The target is a core-binding (CB) domain-containing protein, possibly just one domain of it. Its site is a largely helical surface where hydrophobic side chains lie among polar and positively charged ones.

Target sequence: MFFKNYIEDWLNIYKKPTVRKITYSVIERNVRLNLIPKFGEYKLKEINRNNYQKWINSLPERYSLGTIRRIHSIMNSAINDAVFRLSHFAL

The starting design, a 75-residue minibinder: EEEDSPEYQEFLRNLLADAAELKKNGNPDIRRKAEAIERLARSKSPADQMVAFFLNLAVMLELAEEELEEAEDDD

Folding the sequences together gives this model.
Amino acid sequence: MFFKNYIEDWLNIYKKPTVRKITYSVIERNVRLNLIPKFGEYKLKEINRNNYQKWINSLPERYSLGTIRRIHSIMNSAINDAVFRLSHFAL
Amino acid sequence: EEEDSPEYQEFLRNLLADAAELKKNGNPDIRRKAEAIERLARSKSPADQMVAFFLNLAVMLELAEEELEEAEDDD
Repeated sequence: MFFKNYIEDWLNIYKKPTVRKITYSVIERNVRLNLIPKFGEYKLKEINRNNYQKWINSLPERYSLGTIRRIHSIMNSAINDAVFRLSHFAL
Repeated sequence: EEEDSPEYQEFLRNLLADAAELKKNGNPDIRRKAEAIERLARSKSPADQMVAFFLNLAVMLELAEEELEEAEDDD
């Protein structure tokens, strides 16, 4: 499964019905402009600690720390929703 | 089958390597999550292996968030 497919499904299923329309628009735009260009063609299992951290460490050349934290927060929310959705087994 | 592919076996090896490194973390909550990742990654259930993948990624994101907070505060 490609990251692009997961993150777009997450936007439509989890974010669109749970946040205000303006908030959804901000999140969707951030996903489209920042996450998809880097990871959209990655299969989910190709995303790892090395490539994510390397990418984050490259962002200060283009973005403020506040913008980077917003990008990271969106990724974090999407991944933790996957943990919850796929299983209540784990912890 | 997909589970027998060299790519998938490398994926599982990488999960276990990440969990082994996380077991050395000073935070006991992260160590507990590392043990869960390891258990799920060794499961024969593809669903459990997927949970292990996402849980490992979630822990990675938690650690990256801490570094972002320290960069803001320490500078």

The binder meets the site mainly through its third helix. All structures and binding effects here are model predictions, and experiments might show otherwise. Each variant mutates the binder and is compared with the baseline, the best design up to that point.

The first variant has valine in place of Glu7, which has no steady target contact, and lysine in place of Glu65, which rests against target His72. Predicted affinity is lower. No reliable bound structure emerges, but a positive charge near target Arg69 may be unfavorable.

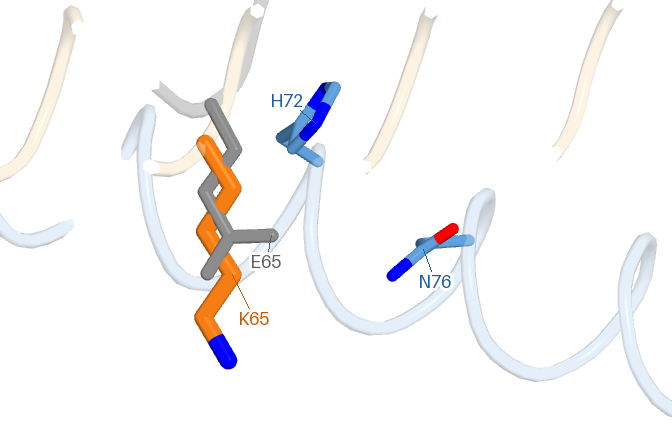
Lysine in place of Glu65 near target His72 and Asn76, with the old side chain gray, the new one orange and target residues blue. In every panel, a dashed line is a polar contact in that particular model; the description keeps to bonds found in a majority of the models.

Phenylalanine in place of Arg39, off the interface in helix 2, comes with leucine in place of Phe54, which covers target Leu44, Ile79, Ala82, Val83 and Leu86. The pair is predicted to be harmless, and the baseline stays. Leucine reaches only target Ala82 and Leu86; new contacts elsewhere, including a hydrogen bond from binder Glu65 to target Asn76, may compensate.

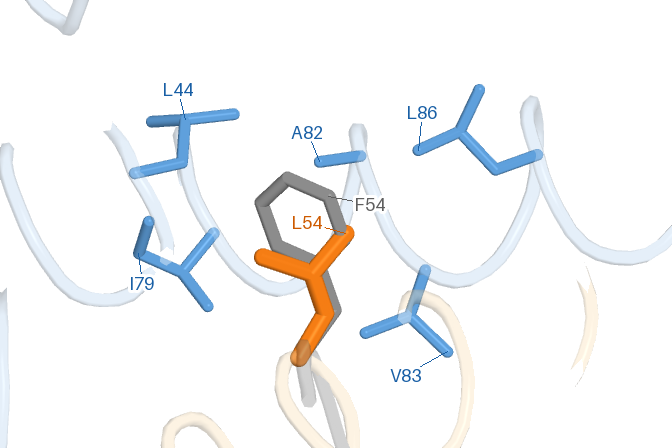
Leucine in place of Phe54, with target Leu44, Ile79, Ala82, Val83 and Leu86.

Binder Leu68, late in helix 3, lies against target Ile68, Arg69 and His72. With tryptophan in its place, the modelled interaction gets weaker. The binder cannot be placed confidently, perhaps because the double ring is too bulky here.

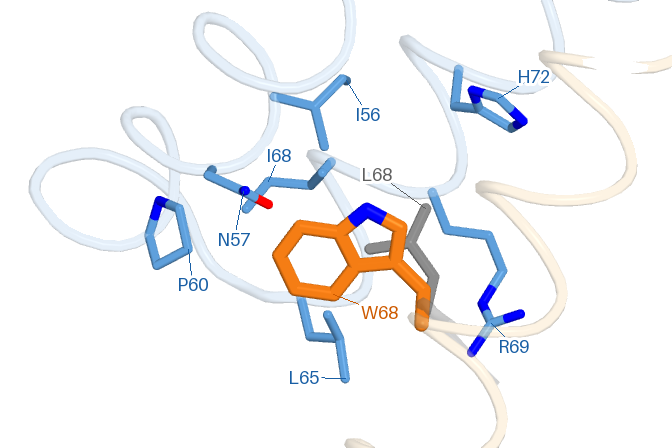
Tryptophan in place of Leu68, near target Ile68, Arg69 and His72.

Another variant has tyrosine in place of Phe54, on its hydrophobic patch, and aspartate in place of Glu72, which touches target Leu65 and forms a salt bridge with target Arg69. This is predicted to be harmful. Aspartate keeps the bridge, while tyrosine loses target Ile79, so its hydroxyl may suit the nonpolar patch poorly.

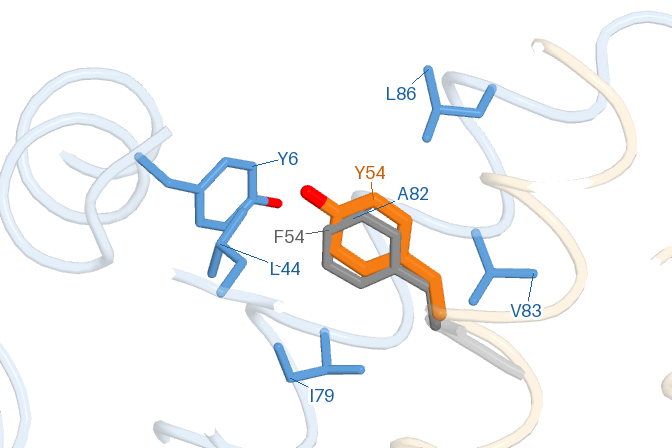
Tyrosine in place of Phe54, near target Ile79, Ala82, Val83 and Leu86.

Phenylalanine in place of Leu55, which grazes target Val83, accompanies isoleucine in place of Leu61, which sits among target Tyr52, His72, Met75, Asn76 and Ile79. Predicted affinity is far lower, and the bound arrangement is uncertain. Either added bulk at 55 or branching close to the backbone at 61 could disturb the fit.

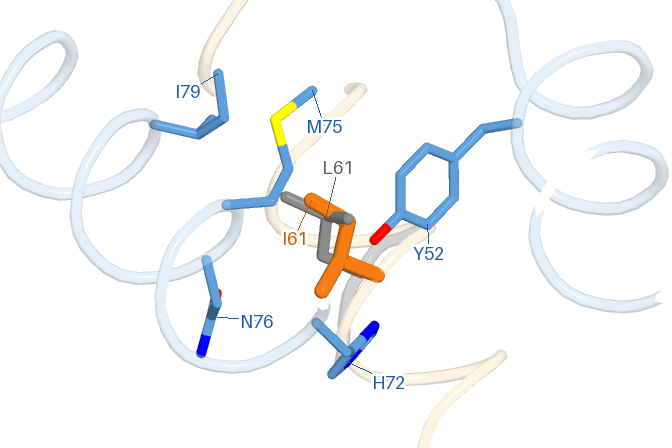
Isoleucine in place of Leu61, with target Tyr52, His72, Met75, Asn76 and Ile79.

Leucine in place of Val51 lengthens a side chain that touches target Leu86 from early in helix 3. The mutation is predicted to be helpful and enters the baseline. Leucine reaches target Val83 as well, while binder Phe54 trades that residue for target Tyr6. Fuller coverage of the hydrophobic patch probably explains the gain.

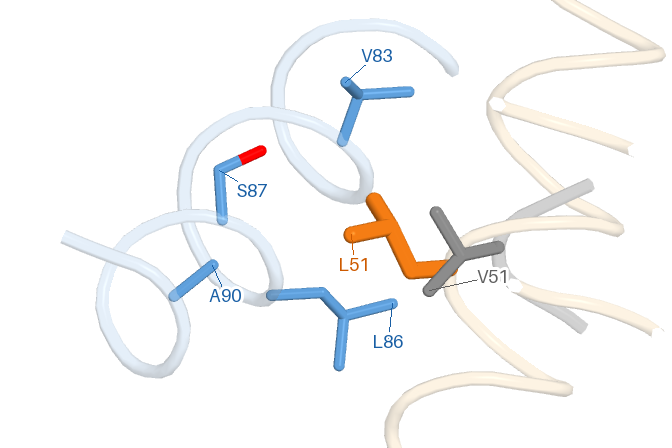
Leucine in place of Val51, near target Val83 and Leu86.

In this baseline, binder Leu68 touches target Ile56 and His72. Tryptophan in its place is predicted to be severely damaging. The ring adds target Ile68 and Arg69, but binder Met50, Met60 and Leu63 lose contacts, suggesting that accommodating it shifts the rest of the helix.

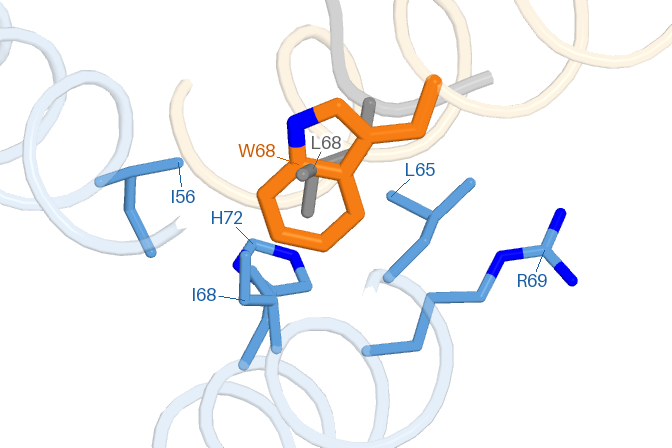
Tryptophan in place of Leu68, near target Ile56, Ile68, Arg69 and His72.

Phenylalanine in place of Leu55, at the edge of target Val83, is now paired with arginine in place of Leu68, beside target Ile56 and His72. The modelled interaction gets much weaker, with no dependable structure. Target Arg69 may repel the arginine, though Phe55 is also suspect, having appeared in an earlier large loss.

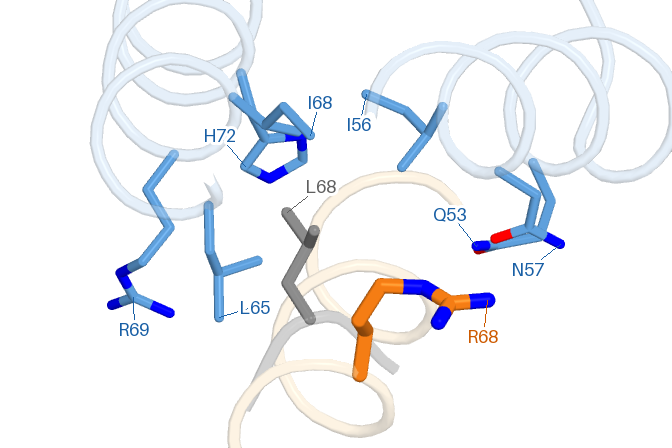
Arginine in place of Leu68, overlaid on the earlier design's pose near target Ile56, Arg69 and His72.

Isoleucine in place of Leu55, which skims target Val83, comes with valine in place of Leu57, which meets target Ile79. Predicted affinity is lower. Ile55 settles against target Val83 and Val57 keeps its partner, but binder Phe54 loses target Leu44. Both new residues branch at the beta carbon, which may suit the helix less well.

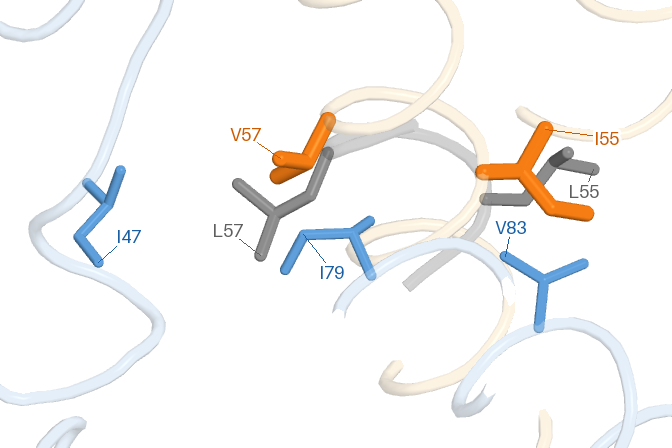
Valine in place of Leu57 and isoleucine in place of Leu55, with target Ile47, Ile79 and Val83.

Aspartate in place of Glu70 shortens a helix 3 side chain with no lasting target contact. It is predicted to be tolerated but is not kept. Aspartate also stays clear of the target, which likely explains the lack of change.

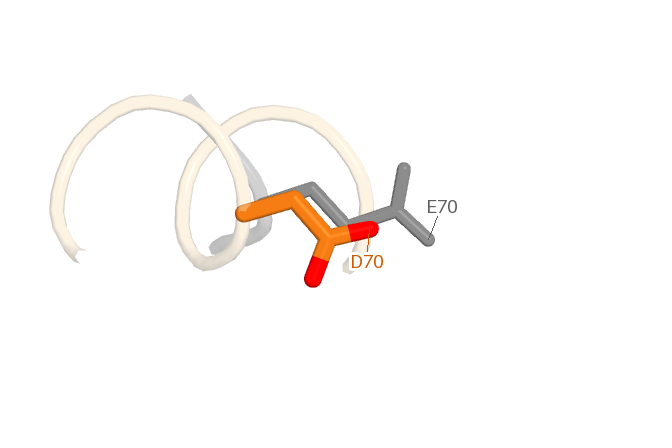
Aspartate in place of Glu70, with no target residue near enough to draw.

The next variant has alanine in place of Pro28, off the interface in helix 2, and valine in place of Ala64, which touches target Tyr52. The modelled interaction gets stronger, and both mutations join the baseline. Valine adds target Arg49, Ile56 and His72, and binder Glu67 gains a hydrogen bond to target Gln53. Valine plausibly fills spare room, although Ala28, still out of contact, could contribute through the fold.

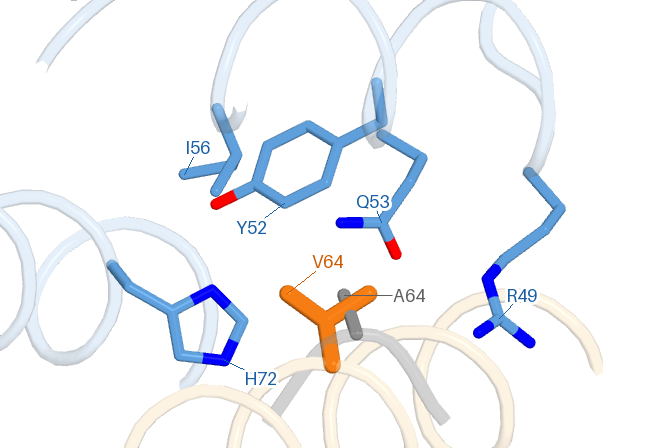
Valine in place of Ala64, near target Arg49, Tyr52, Ile56 and His72.

Alanine in place of Val59, which lacks a steady partner, accompanies glutamine in place of Glu65, which touches target His72 and hydrogen-bonds to target Asn76. Predicted affinity is about the same, and the baseline stands. Glutamine preserves both contacts, so the charge seems dispensable.

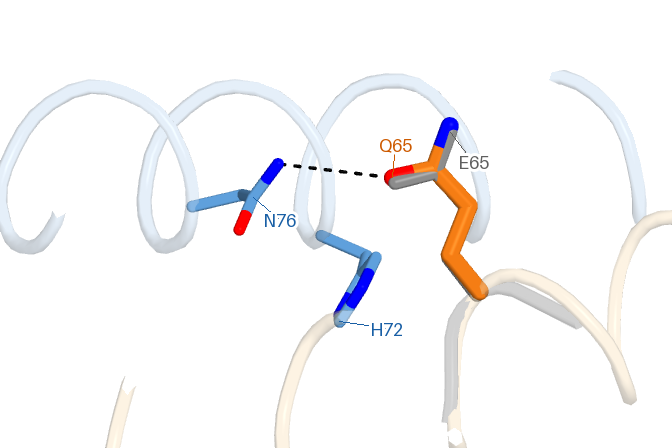
Glutamine in place of Glu65, with target His72 and Asn76.

Phenylalanine in place of Leu68, now against target Ile68, Arg69 and His72, is combined with alanine in place of Asp74, outside the interface. The pair is predicted to be harmful. The ring additionally reaches target Ile56 and Leu65, so contacts alone do not explain the loss; as with tryptophan, shape may be the problem.

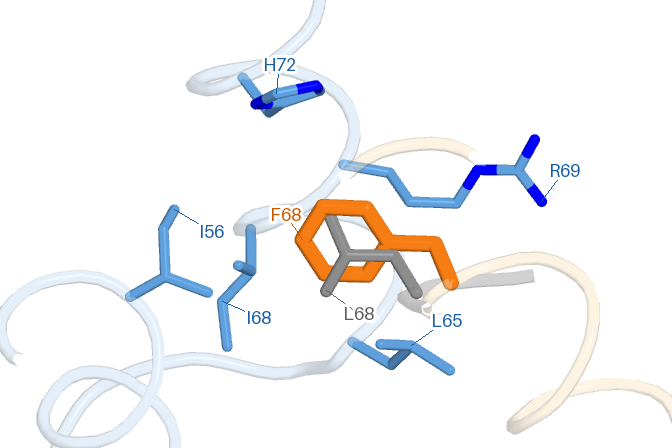
Phenylalanine in place of Leu68, with target Ile56, Leu65, Ile68, Arg69 and His72.

Aspartate in place of Glu72, the partner of target Leu65 and Arg69, is then tried alone. It is predicted to be harmless, without displacing the baseline. Both partners and the salt bridge remain, which points to Tyr54 as the likelier cause of the earlier paired loss.

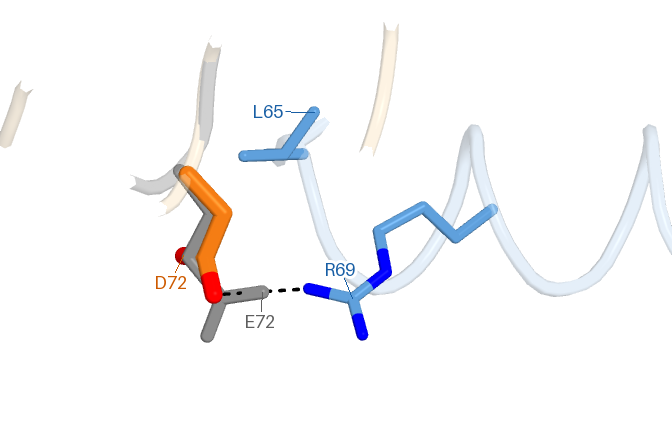
Aspartate in place of Glu72, with target Leu65 and Arg69.

On the Val64 baseline, tryptophan goes in place of Leu68, next to target Ile68, Arg69 and His72. Predicted affinity is lower. The ring adds target Ile56, but binder Glu65, Glu67 and Glu72 lose contacts, again suggesting crowding.

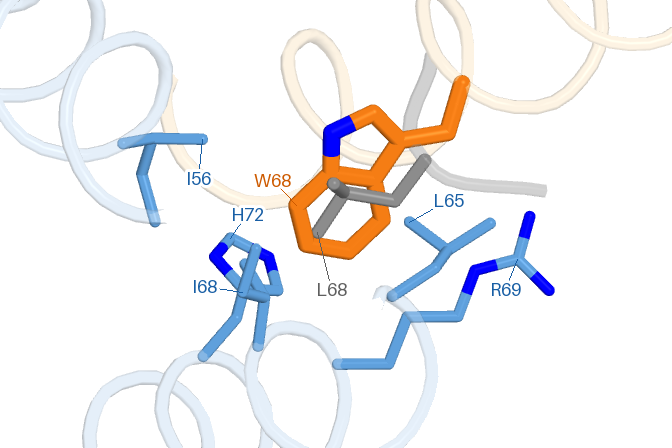
Tryptophan in place of Leu68, with target Ile56, Leu65, Ile68, Arg69 and His72.

Glutamate in place of Asp48 extends a side chain that only brushes target Ala90. The modelled interaction is essentially unchanged, and the mutation is not kept. Glutamate remains just as peripheral, probably too distant to matter.

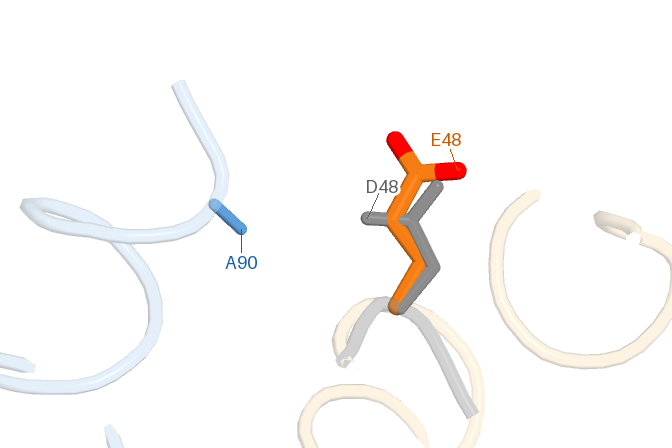
Glutamate in place of Asp48, with target Ala90.

Histidine in place of Gln49, which has no steady contact, comes with glutamine in place of Glu67, which forms a salt bridge with target Arg49 and a hydrogen bond with target Gln53. The pair is predicted to be advantageous and is carried forward. Gln67 keeps only the hydrogen bond, His49 finds no partner, and binder Met50 loses target Leu86, so the contacts leave this gain unexplained.

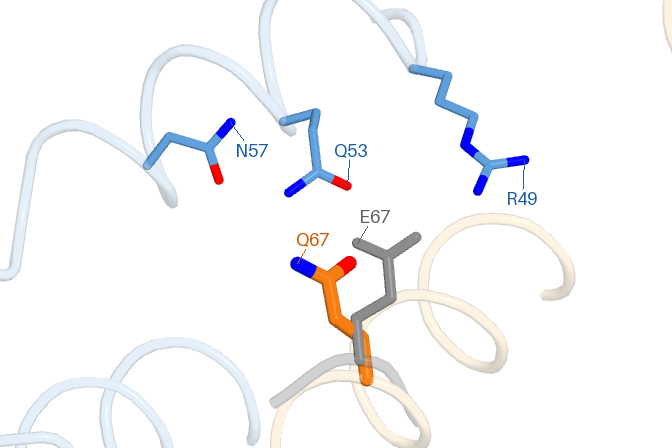
Glutamine in place of Glu67, with target Arg49, Gln53 and Asn57.

Methionine in place of Leu57, against target Ile79, accompanies alanine in place of Leu61, nestled among target Tyr52, His72, Met75, Asn76 and Ile79. Predicted affinity holds level, and the baseline stays. Alanine retains only target Asn76 and a backbone hydrogen bond to target His72. Methionine's added reach to target Ile47, with new salt bridges elsewhere, may offset the lost packing.

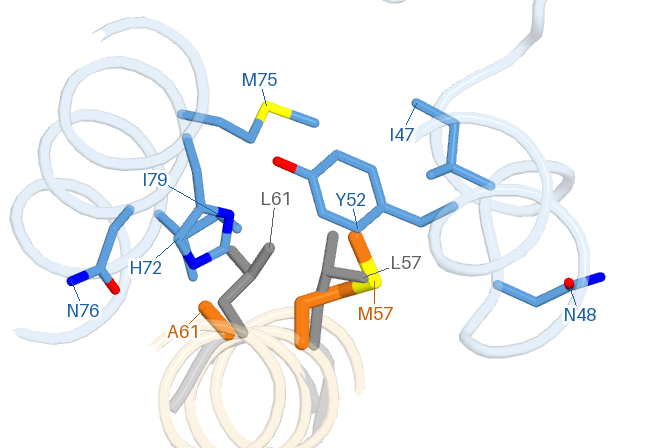
Alanine in place of Leu61 and methionine in place of Leu57, near target Ile47, His72, Asn76 and Ile79.

Alanine in place of Glu65, which engages target His72 and Asn76, is paired with tyrosine in place of Glu72, which engages target Leu65 and Arg69. The variant is predicted to be tolerated, with no gain. Alanine keeps only a backbone hydrogen bond to target His72, while tyrosine lies against both former partners, perhaps making up in packing for the lost salt bridge.

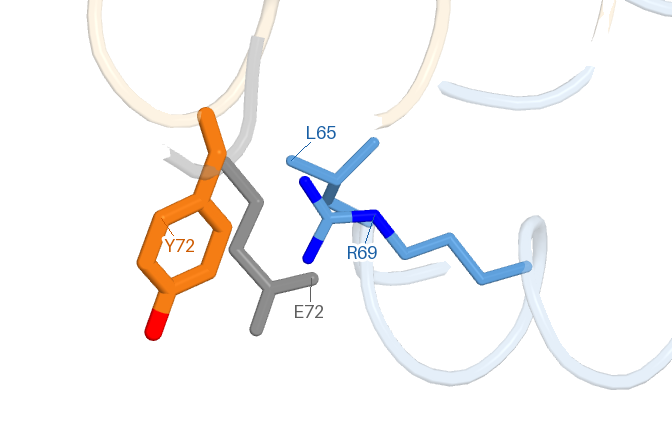
Tyrosine in place of Glu72, with target Leu65 and Arg69.

The best design carries Ala28, His49, Leu51, Val64 and Gln67. Its predicted affinity is far higher than the starting design's, and its interface is modelled with confidence.

Final sequence: EEEDSPEYQEFLRNLLADAAELKKNGNADIRRKAEAIERLARSKSPADHMLAFFLNLAVMLELVEEQLEEAEDDD

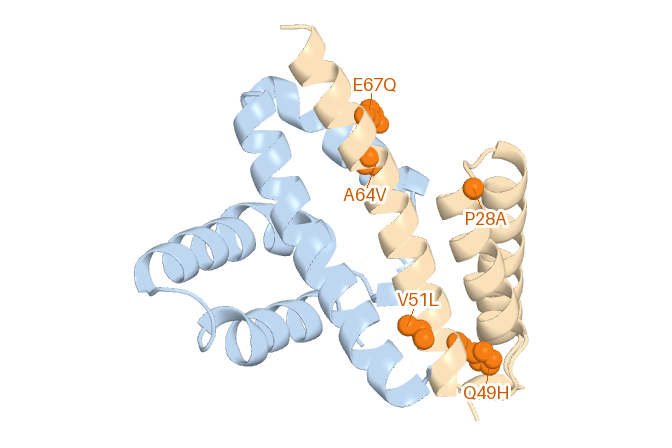
The final complex, with the target pale blue, the binder pale orange and the mutated side chains as orange spheres.

The predictions favor a helix with a closely fitted hydrophobic face. At one end, binder Leu51 and Phe54 cover the patch around target Leu86, while binder Phe11 and Phe53 lean on target Lys45. In the middle, binder Leu57, Met60, Leu61 and Val64 supply nonpolar packing around target Tyr52 and Ile79. Modest enlargement is favored at binder position 51 and probably at 64. Toward the other end, position 68 does best with leucine, Gln67 provides a hydrogen bond, and positions 65 and 72 make polar contacts but tolerate losing their charge.

The models disfavor aromatic rings at binder position 68, even when they add contacts. On the less direct evidence of paired mutations, they also argue against arginine at 68, lysine at 65, tyrosine at 54, phenylalanine at 55, and beta-branched residues at 55, 57 and 61.